# Substitutions in a minibinder against the UPF0122 protein GXX14_00660

A phenylalanine on a target helix is the landmark of this site, with a second phenylalanine, several leucines and some polar side chains nearby. The target is the UPF0122 protein GXX14_00660 from Eubacteriales, and the binder is a 68-residue minibinder. All structures and outcomes here come from computational prediction, and none has been measured.

Target sequence: MENVLKISLLLDFYSQFMTERQYSILDMHYNNDYSLGEIAEYLNISRQGVYDNIKKGKALLNTLEEKLGLAKKYLEQKQKLENILEILNSLNVEKMDAADREKVKHVENEVKSLIDNL

Starting binder: SRNLDLTREQAITVATVLVEIFKAGEGEPGMTEDEQLEHLESVAELLLELAPEATEEELQAVIATFNQ

Predicted structure:
């Protein structure tokens, strides 16, 4: 099993189910690149306390993803849309008339919009 | 954060996981009976927000997980 989802992505889906303390520590470490020592100093808690919060928070995120699969579903849908966009970008639009070029651009814009709203 | 459109069963699953995680930490110093009740109330409120049609029996089943 080599497909490990990024903690940052799991936080995007599941942060509302975490305590404020768990979320803050994971967000600082995984989204803002603070070291455990820096987090411990900022929150005035021990390094071991920070590590325990990270361990428990990651376990919660992994358990929720195992049960619900929301991040995996997102990645699968995104990959399909990106594959469609790649096909669109491979078309030789210079050899099309103006009406067909406009149709291709419209579809490209719709696919990009779907990706942005995932 | 995202706006999650969870099914009723997914919402119950989330609530169950949260209760189980809280129970696993039950022996931690400083946890009062009032704090335990506040946690269970928070999980119940979350369940009803995510699945407004959850029955009282489903809610009680999630809470019963905490007691066992």
């Amino acid at each position: 099993m080599e497909n490990v989802l990024k903690i940052s992505l799991l936080l995007d889906f599941y942060s509302q189910f975490m305590t404020e303390r768990q979320y803050s520590i994971l967000d600082m470490h995984y989204n803002n690149d603070y070291s455990l020592g820096e987090i411990a100093e900022y929150l005035n808690i021990s390094r071991q306390g920070v590590y325990d919060n990270i361990k428990k928070g990651k376990a919660l995120l992994n358990t929720l993803e195992e049960k619900l699969g929301l991040a995996k579903k997102y990645l699968e849908q995104k990959q399909k849309l990106e594959n469609i966009l790649e096909i669109l970008n491979s078309l030789n639009v210079e050899k099309m008339d103006a009406a067909d070029r406009e149709k291709v651009k419209h579809v490209e814009n719709e696919v990009k919009s779907l990706i942005d709203n995932l | 954060s995202r706006n999650l459109d969870l099914t009723r069963e997914q919402a119950i699953t989330v609530a169950t996981v949260l209760v189980e995680i809280f129970k696993a930490g039950e022996g931690e110093p400083g946890m009062t009976e009032d704090e335990q009740l506040e946690h269970l109330e928070s999980v119940a409120e979350l369940l009803l927000e995510l699945a407004p049609e959850a029955t009282e029996e489903e809610l009680q089943a999630v809470i019963a997980t905490f007691n066992q």

That landmark is target Phe17. In the starting model it is surrounded by the binder's Leu4 from the N-terminal loop, Val14 and Leu18 from helix 1, and Leu46 and Leu50 from helix 2. Every substitution below is made in the binder, and each variant is compared with the current lead, meaning the best design so far.

## 1. Positions 2, 6 and 21

With valine in place of Arg2, isoleucine in place of Leu6 and valine in place of Ile21, predicted recognition of the target is poorer. Arg2 forms a salt bridge with target Asp12, lies against target Phe13 and Tyr74, and hydrogen-bonds to the backbone of target Leu118. Valine has neither the charge nor the reach for this. Leu6 and Ile21 only graze the target, so the lost arginine is the likeliest cause, although the variant has no reliable pose to inspect.

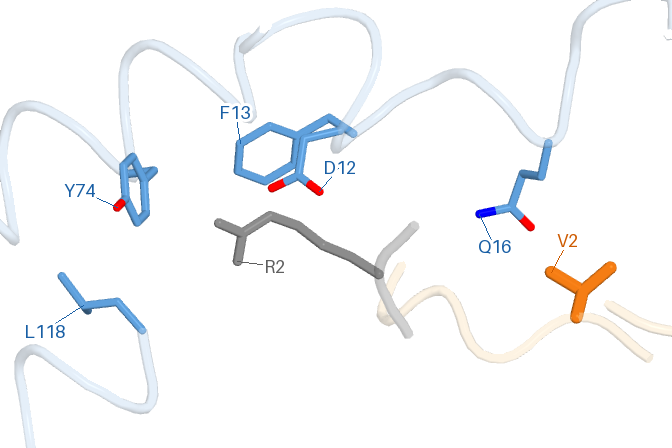
Valine in place of Arg2, laid onto the lead's pose near target Asp12, Phe13, Tyr74 and Leu118, with the old side chain gray, the new one orange and target residues blue. These views use one predicted model apiece and draw its polar contacts as dashes; the discussion ignores those that don't recur across predictions.

## 2. Positions 1, 2 and 6

When alanine goes in place of Ser1, lysine in place of Arg2 and isoleucine in place of Leu6, contact with the target is expected to weaken. Ser1 bonds to target Asp12 through its backbone, which alanine could also do. Lysine keeps the positive charge, yet the binder's placement becomes uncertain, hinting that arginine's flat, multiply hydrogen-bonding guanidinium group matters too.

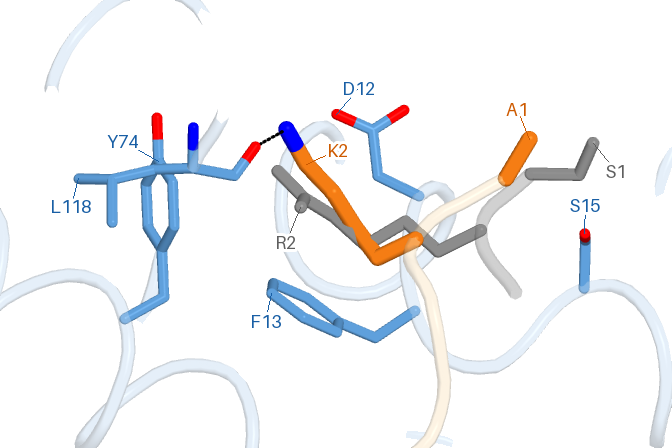
Lysine in place of Arg2 and alanine in place of Ser1, near target Asp12, Phe13 and Ser15.

## 3. Positions 13, 14 and 17

For glutamate in place of Thr13, methionine in place of Val14 and phenylalanine in place of Val17, the computed verdict is detrimental. Along helix 1, Thr13 meets target Lys67, Val14 sits among target Phe17, Leu64 and Leu68, and Val17 rests on target Thr63 and Leu64. No dependable complex emerges, but larger side chains at both valine positions could plausibly crowd the helices apart.

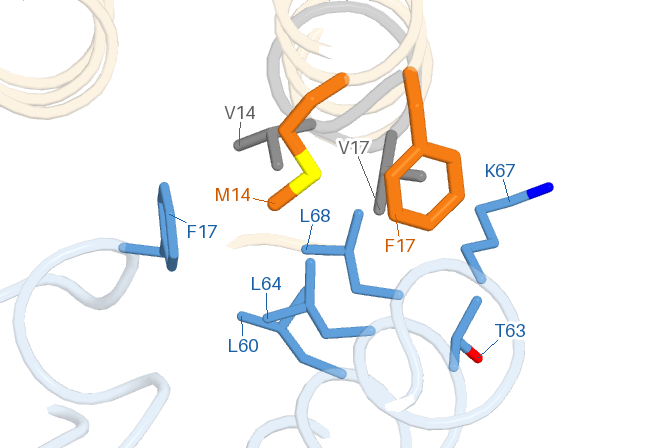
Phenylalanine in place of Val17 and methionine in place of Val14, facing target Phe17, Thr63, Leu64 and Leu68.

## 4. Positions 2, 18 and 50

With valine in place of Arg2, lysine in place of Leu18 and valine in place of Leu50, predicted affinity goes down. Both leucines touch target Phe17 in the lead, and Leu18 also reaches target Leu60. The new contacts cannot be assigned, but losing the arginine and bringing a charge to this nonpolar patch could each be costly.

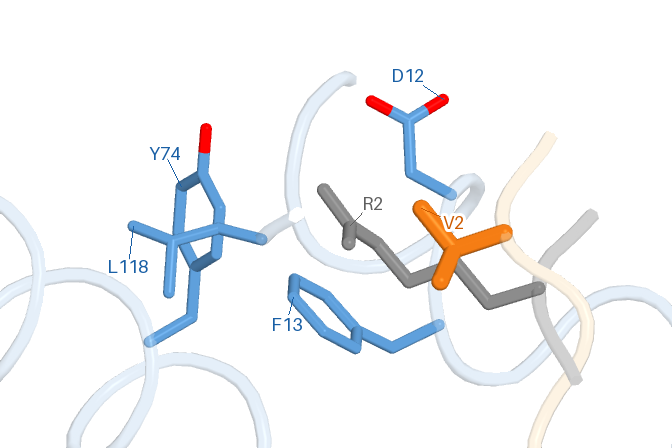
Valine in place of Arg2, beside target Asp12, Phe13, Tyr74 and Leu118.

## 5. Positions 4, 14 and 18

For the variant with methionine in place of Leu4, leucine in place of Val14 and glutamate in place of Leu18, modelled affinity declines sharply. All three original residues contact target Phe17, and Leu4 also lies against target Phe13 and Leu70. The variant has no convincing pose. Burying a carboxylate at position 18 is an obvious suspect, though the two changes in hydrophobic shape may add to the loss.

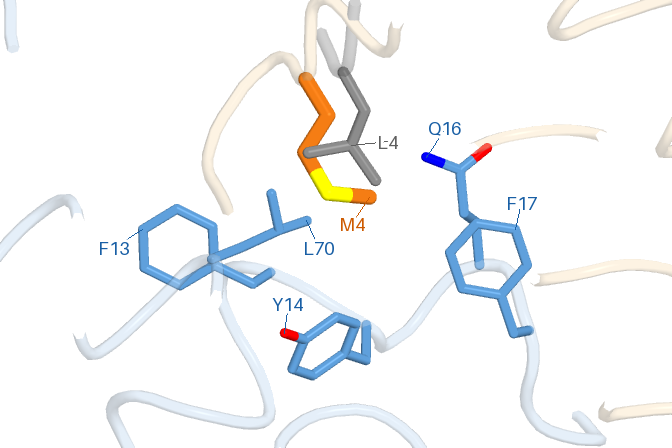
Methionine in place of Leu4, among target Phe13, Phe17 and Leu70.

## 6. Positions 3, 17 and 49

Putting aspartate in place of Asn3, threonine in place of Val17 and threonine in place of Glu49 makes predicted binding essentially no different. Positions 3 and 49 have no consistent target contact before or after. Threonine, branched and sized like valine, keeps the contact with target Leu64 and trades target Thr63 for Lys67, while binder Ile21 settles onto target Leu60. The starting design remains the current lead.

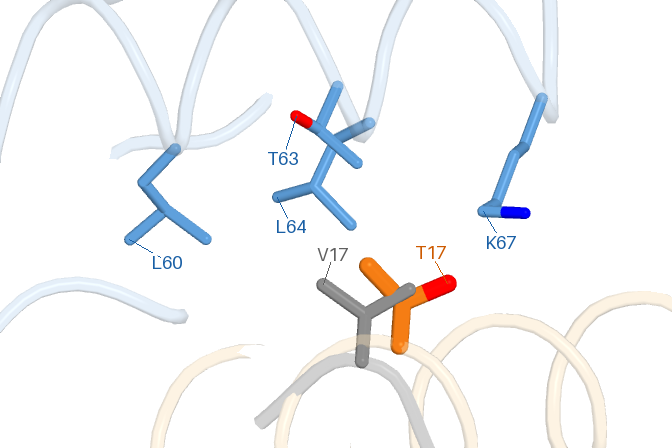
Threonine in place of Val17, near target Leu60, Thr63, Leu64 and Lys67.

## 7. Positions 2, 4 and 6

With glutamine in place of Arg2, glutamate in place of Leu4 and asparagine in place of Leu6, modelled recognition is poorer. The binder can no longer be placed with confidence. Glutamine cannot form the salt bridge with target Asp12, and polar replacements for the leucines probably suit target Phe17 and Leu70 badly.

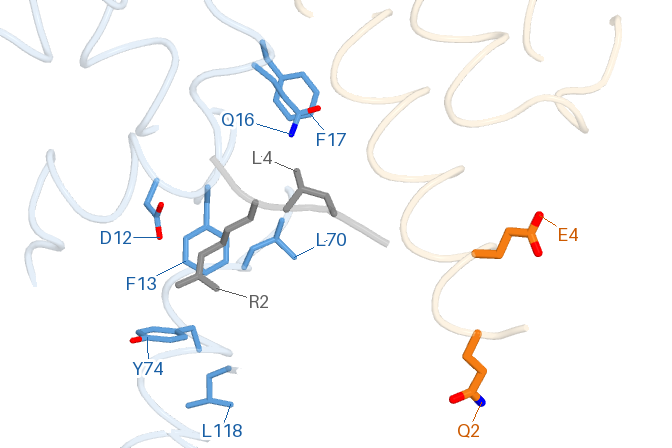
Glutamine in place of Arg2 and glutamate in place of Leu4, laid onto the lead's pose by target Asp12, Phe13, Phe17 and Leu70.

## 8. Positions 22, 26 and 53

When tyrosine goes in place of Phe22, aspartate in place of Glu26 and aspartate in place of Glu53, contact with the target is predicted to strengthen. The contacts do not really explain why. Positions 22, in helix 1, and 53, in a loop, have no steady partner on the target either way. Loop residue Asp26 now just brushes target Lys56, and binder Leu18 loses touch with target Phe17. All three substitutions carry forward into the current lead.

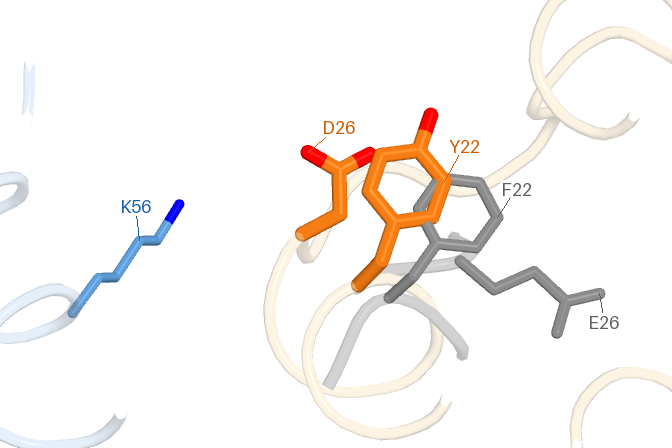
Aspartate in place of Glu26 and tyrosine in place of Phe22, with target Lys56 drawn and the old binder laid onto the new pose.

## 9. Positions 2, 10 and 26

For glutamate in place of Arg2, lysine in place of Gln10 and leucine in place of Asp26, the computed verdict is strongly detrimental. In the lead, Gln10 only skims target Leu68 and Leu70, and Asp26 is similarly peripheral. With no trustworthy pose, the best guess is that the reversed charge at position 2 repels target Asp12.

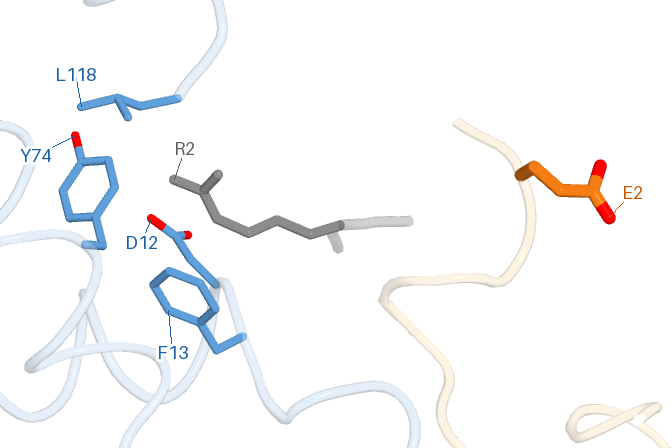
Glutamate in place of Arg2, laid onto the lead's pose beside target Asp12, Phe13, Tyr74 and Leu118.

## 10. Positions 1, 25 and 46

With tyrosine in place of Ser1, tryptophan in place of Gly25 and isoleucine in place of Leu46, predicted affinity goes down steeply. Yet all three positions go from glancing contact to real packing: Tyr1 on target Gln16, Trp25 on target Gln22 and Lys56, and Ile46 on target Phe17. Binder Glu28 even gains a salt bridge to target Lys56. Meanwhile, Arg2 loses its backbone hydrogen bond and packing with target Asp12. That loss, or strain from replacing a loop glycine, may outweigh the additions.

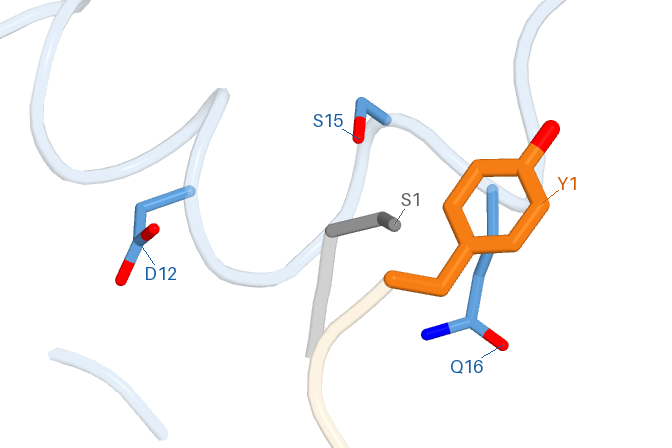
Tyrosine in place of Ser1, near target Asp12, Ser15 and Gln16.

## 11. Positions 4, 18 and 26

For the variant with lysine in place of Leu4, phenylalanine in place of Leu18 and serine in place of Asp26, computed affinity declines sharply. Where Leu4 nestles against target Phe13, Phe17 and Leu70, lysine merely grazes target Phe13 and Gln16, and Ser26 has no steady contact. Binder Phe18 and Leu6 both pick up target Phe17, but this apparently cannot make up for the lost packing at position 4.

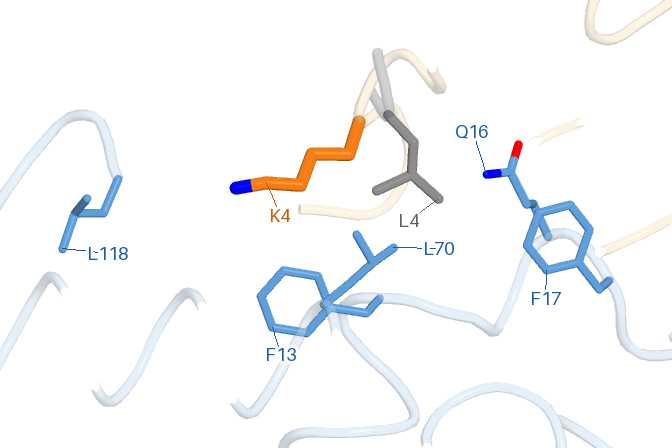
Lysine in place of Leu4, by target Phe13, Gln16, Phe17 and Leu70.

## 12. Positions 1, 2 and 18

Putting methionine in place of Ser1, leucine in place of Arg2 and glycine in place of Leu18 makes predicted binding much weaker. The pose is uncertain, leaving only chemical inference. Leucine cannot reproduce arginine's side-chain hydrogen bond to target Leu118, while glycine removes the side chain resting on target Leu60 and may loosen helix 1.

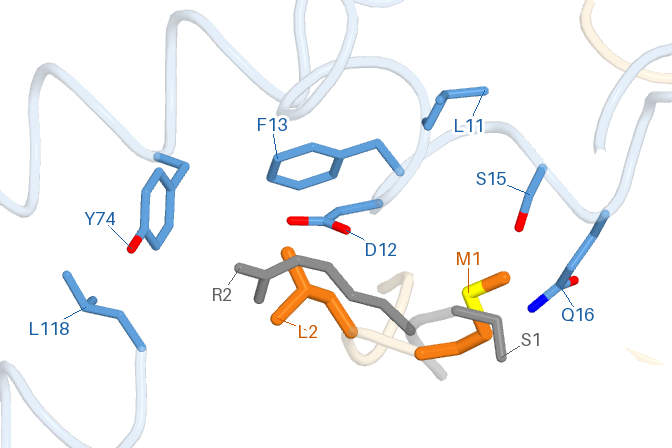
Leucine in place of Arg2 and methionine in place of Ser1, near target Asp12, Phe13, Tyr74 and Leu118.

## 13. Positions 2, 17 and 25

With proline in place of Arg2, isoleucine in place of Val17 and serine in place of Gly25, predicted recognition is far poorer. In the current lead, the backbone of Arg2 hydrogen-bonds to target Asp12 and Gln16. Proline removes the guanidinium group and the backbone NH together and restricts the loop's shape. That seems more disruptive than slight extra bulk against target Thr63 and Leu64, though there is no firm pose to check.

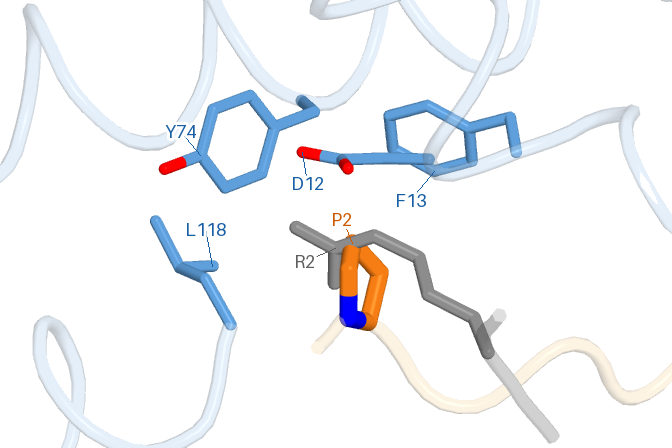
Proline in place of Arg2, laid onto the lead's pose near target Asp12, Phe13, Tyr74 and Leu118.

## 14. Positions 1, 2 and 13

When asparagine goes in place of Ser1, isoleucine in place of Arg2 and glutamine in place of Thr13, contact with the target is expected to weaken greatly. No clear binding arrangement survives. Glutamine may disturb the packing on target Lys67 and Leu68, but the missing arginine is again the simplest explanation.

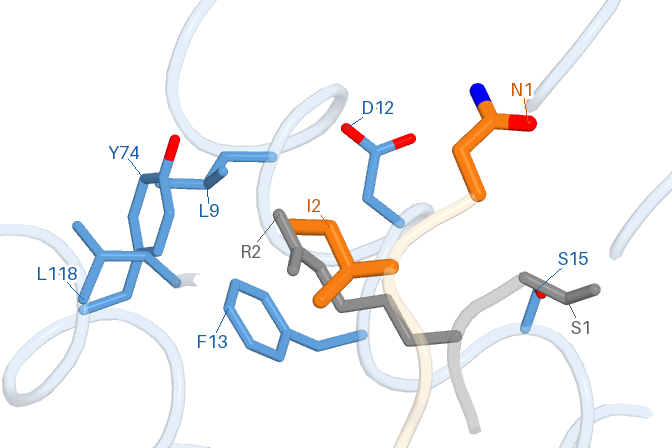
Isoleucine in place of Arg2 and asparagine in place of Ser1, beside target Asp12, Phe13, Ser15 and Tyr74.

## 15. Positions 13, 50 and 53

For isoleucine in place of Thr13, glutamine in place of Leu50 and glutamate in place of Asp53, the computed verdict is strongly beneficial. Ile13 meets target Lys67 and Leu68 just as threonine does, but with a wholly nonpolar side chain. In helix 2, Gln50 exchanges leucine's contact with target Phe17 for a hydrogen bond to target Gln16, a natural partner for an amide. Position 53 returns to its original residue, still without steady contact.

Elsewhere, binder Ile21 closes onto target Leu60, and binder Glu28 hydrogen-bonds to target Thr19 and lies against target Arg21, although Arg2 gives up its backbone bond to target Asp12. No single substitution can be credited, and all three pass into the current lead.

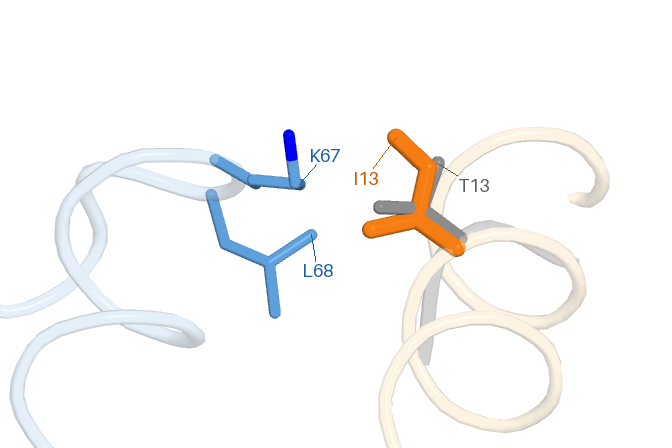
Isoleucine in place of Thr13, against target Lys67 and Leu68.

## 16. Positions 6, 26 and 28

With glutamine in place of Leu6, valine in place of Asp26 and histidine in place of Glu28, modelled affinity goes down steeply. In this lead Asp26 forms a salt bridge with target Lys56, which valine cannot keep. His28 trades glutamate's contacts for packing on target Thr19 and Gln22 and a hydrogen bond to the latter. Position 6 stays marginal, but neighbouring Leu4 comes away from target Phe17 and Leu70, so the damage may lie in either loop.

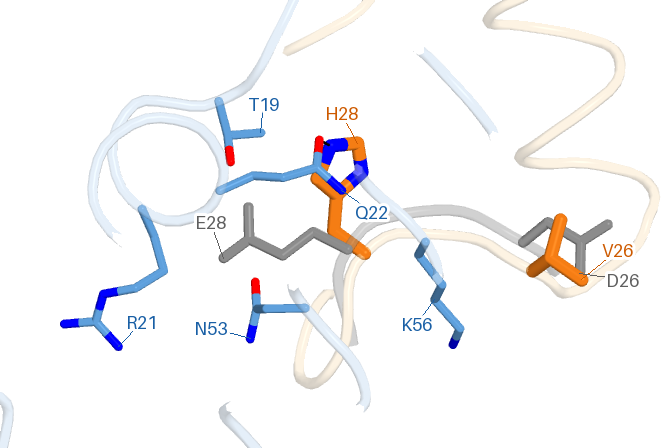
Histidine in place of Glu28 and valine in place of Asp26, near target Thr19, Arg21, Gln22 and Lys56.

## 17. Positions 10, 13 and 26

For the variant with glutamate in place of Gln10, threonine in place of Ile13 and glutamate in place of Asp26, predicted affinity holds about steady. Glu10 still touches target Leu68, Thr13 still meets target Lys67 and Leu68, and Glu26 keeps the salt bridge to target Lys56. This suggests that either acid serves at position 26 and that isoleucine is not the main source of the gain in variant 15, although offsetting effects are possible. The lead is unchanged.

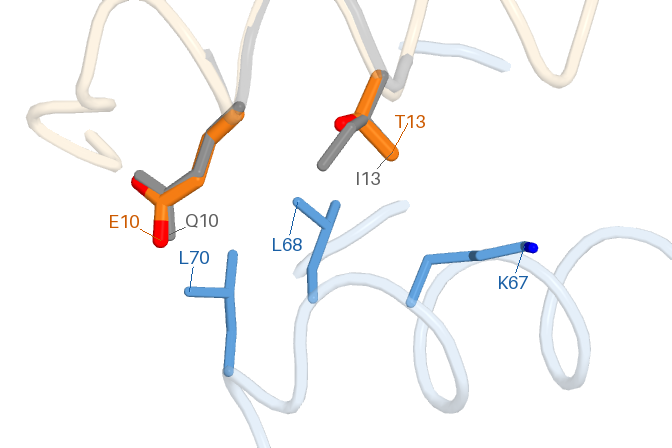
Threonine in place of Ile13 and glutamate in place of Gln10, by target Lys67, Leu68 and Leu70.

## The resulting design

The best design overall is variant 15: SRNLDLTREQAIIVATVLVEIYKAGDGEPGMTEDEQLEHLESVAELLLEQAPEATEEELQAVIATFNQ

It differs from the start by Ile13, Tyr22, Asp26 and Gln50. It is predicted to bind far better, with a confidently modelled interface.

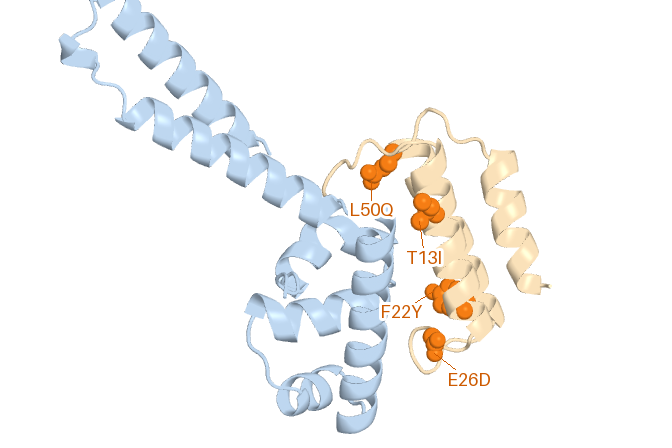
The whole final complex, with the target pale blue, the binder pale orange and the side chains that differ from the start as orange spheres.

## What this target wants from a binder

The predictions favor a nonpolar core with polar anchors around it, though each preference is inferred from substitutions made in groups. In the N-terminal loop, they favor arginine at position 2, linking target Asp12, Phe13 and Leu118, and leucine at position 4, against target Phe13, Phe17 and Leu70. Every variant replacing either residue fares worse.

Along helix 1, they favor compact side chains at positions 14 and 17 against target Leu64, with threonine tolerated at 17, and aliphatic ones at 18 and 21 against target Leu60. Position 13 accepts isoleucine or threonine. From helix 2, Val43 and Leu47 cover target Phe17 and His39 bonds to its backbone, though these three are untested. At the polar edge, the favored arrangement has an acid at position 26 for target Lys56, Glu28 by target Thr19 and Arg21, and Gln50 paired with target Gln16.

The predictions argue against charges at positions 4 and 18, extra bulk at 14 and 17, and large side chains that add peripheral contacts while the N-terminal loop loses its hold.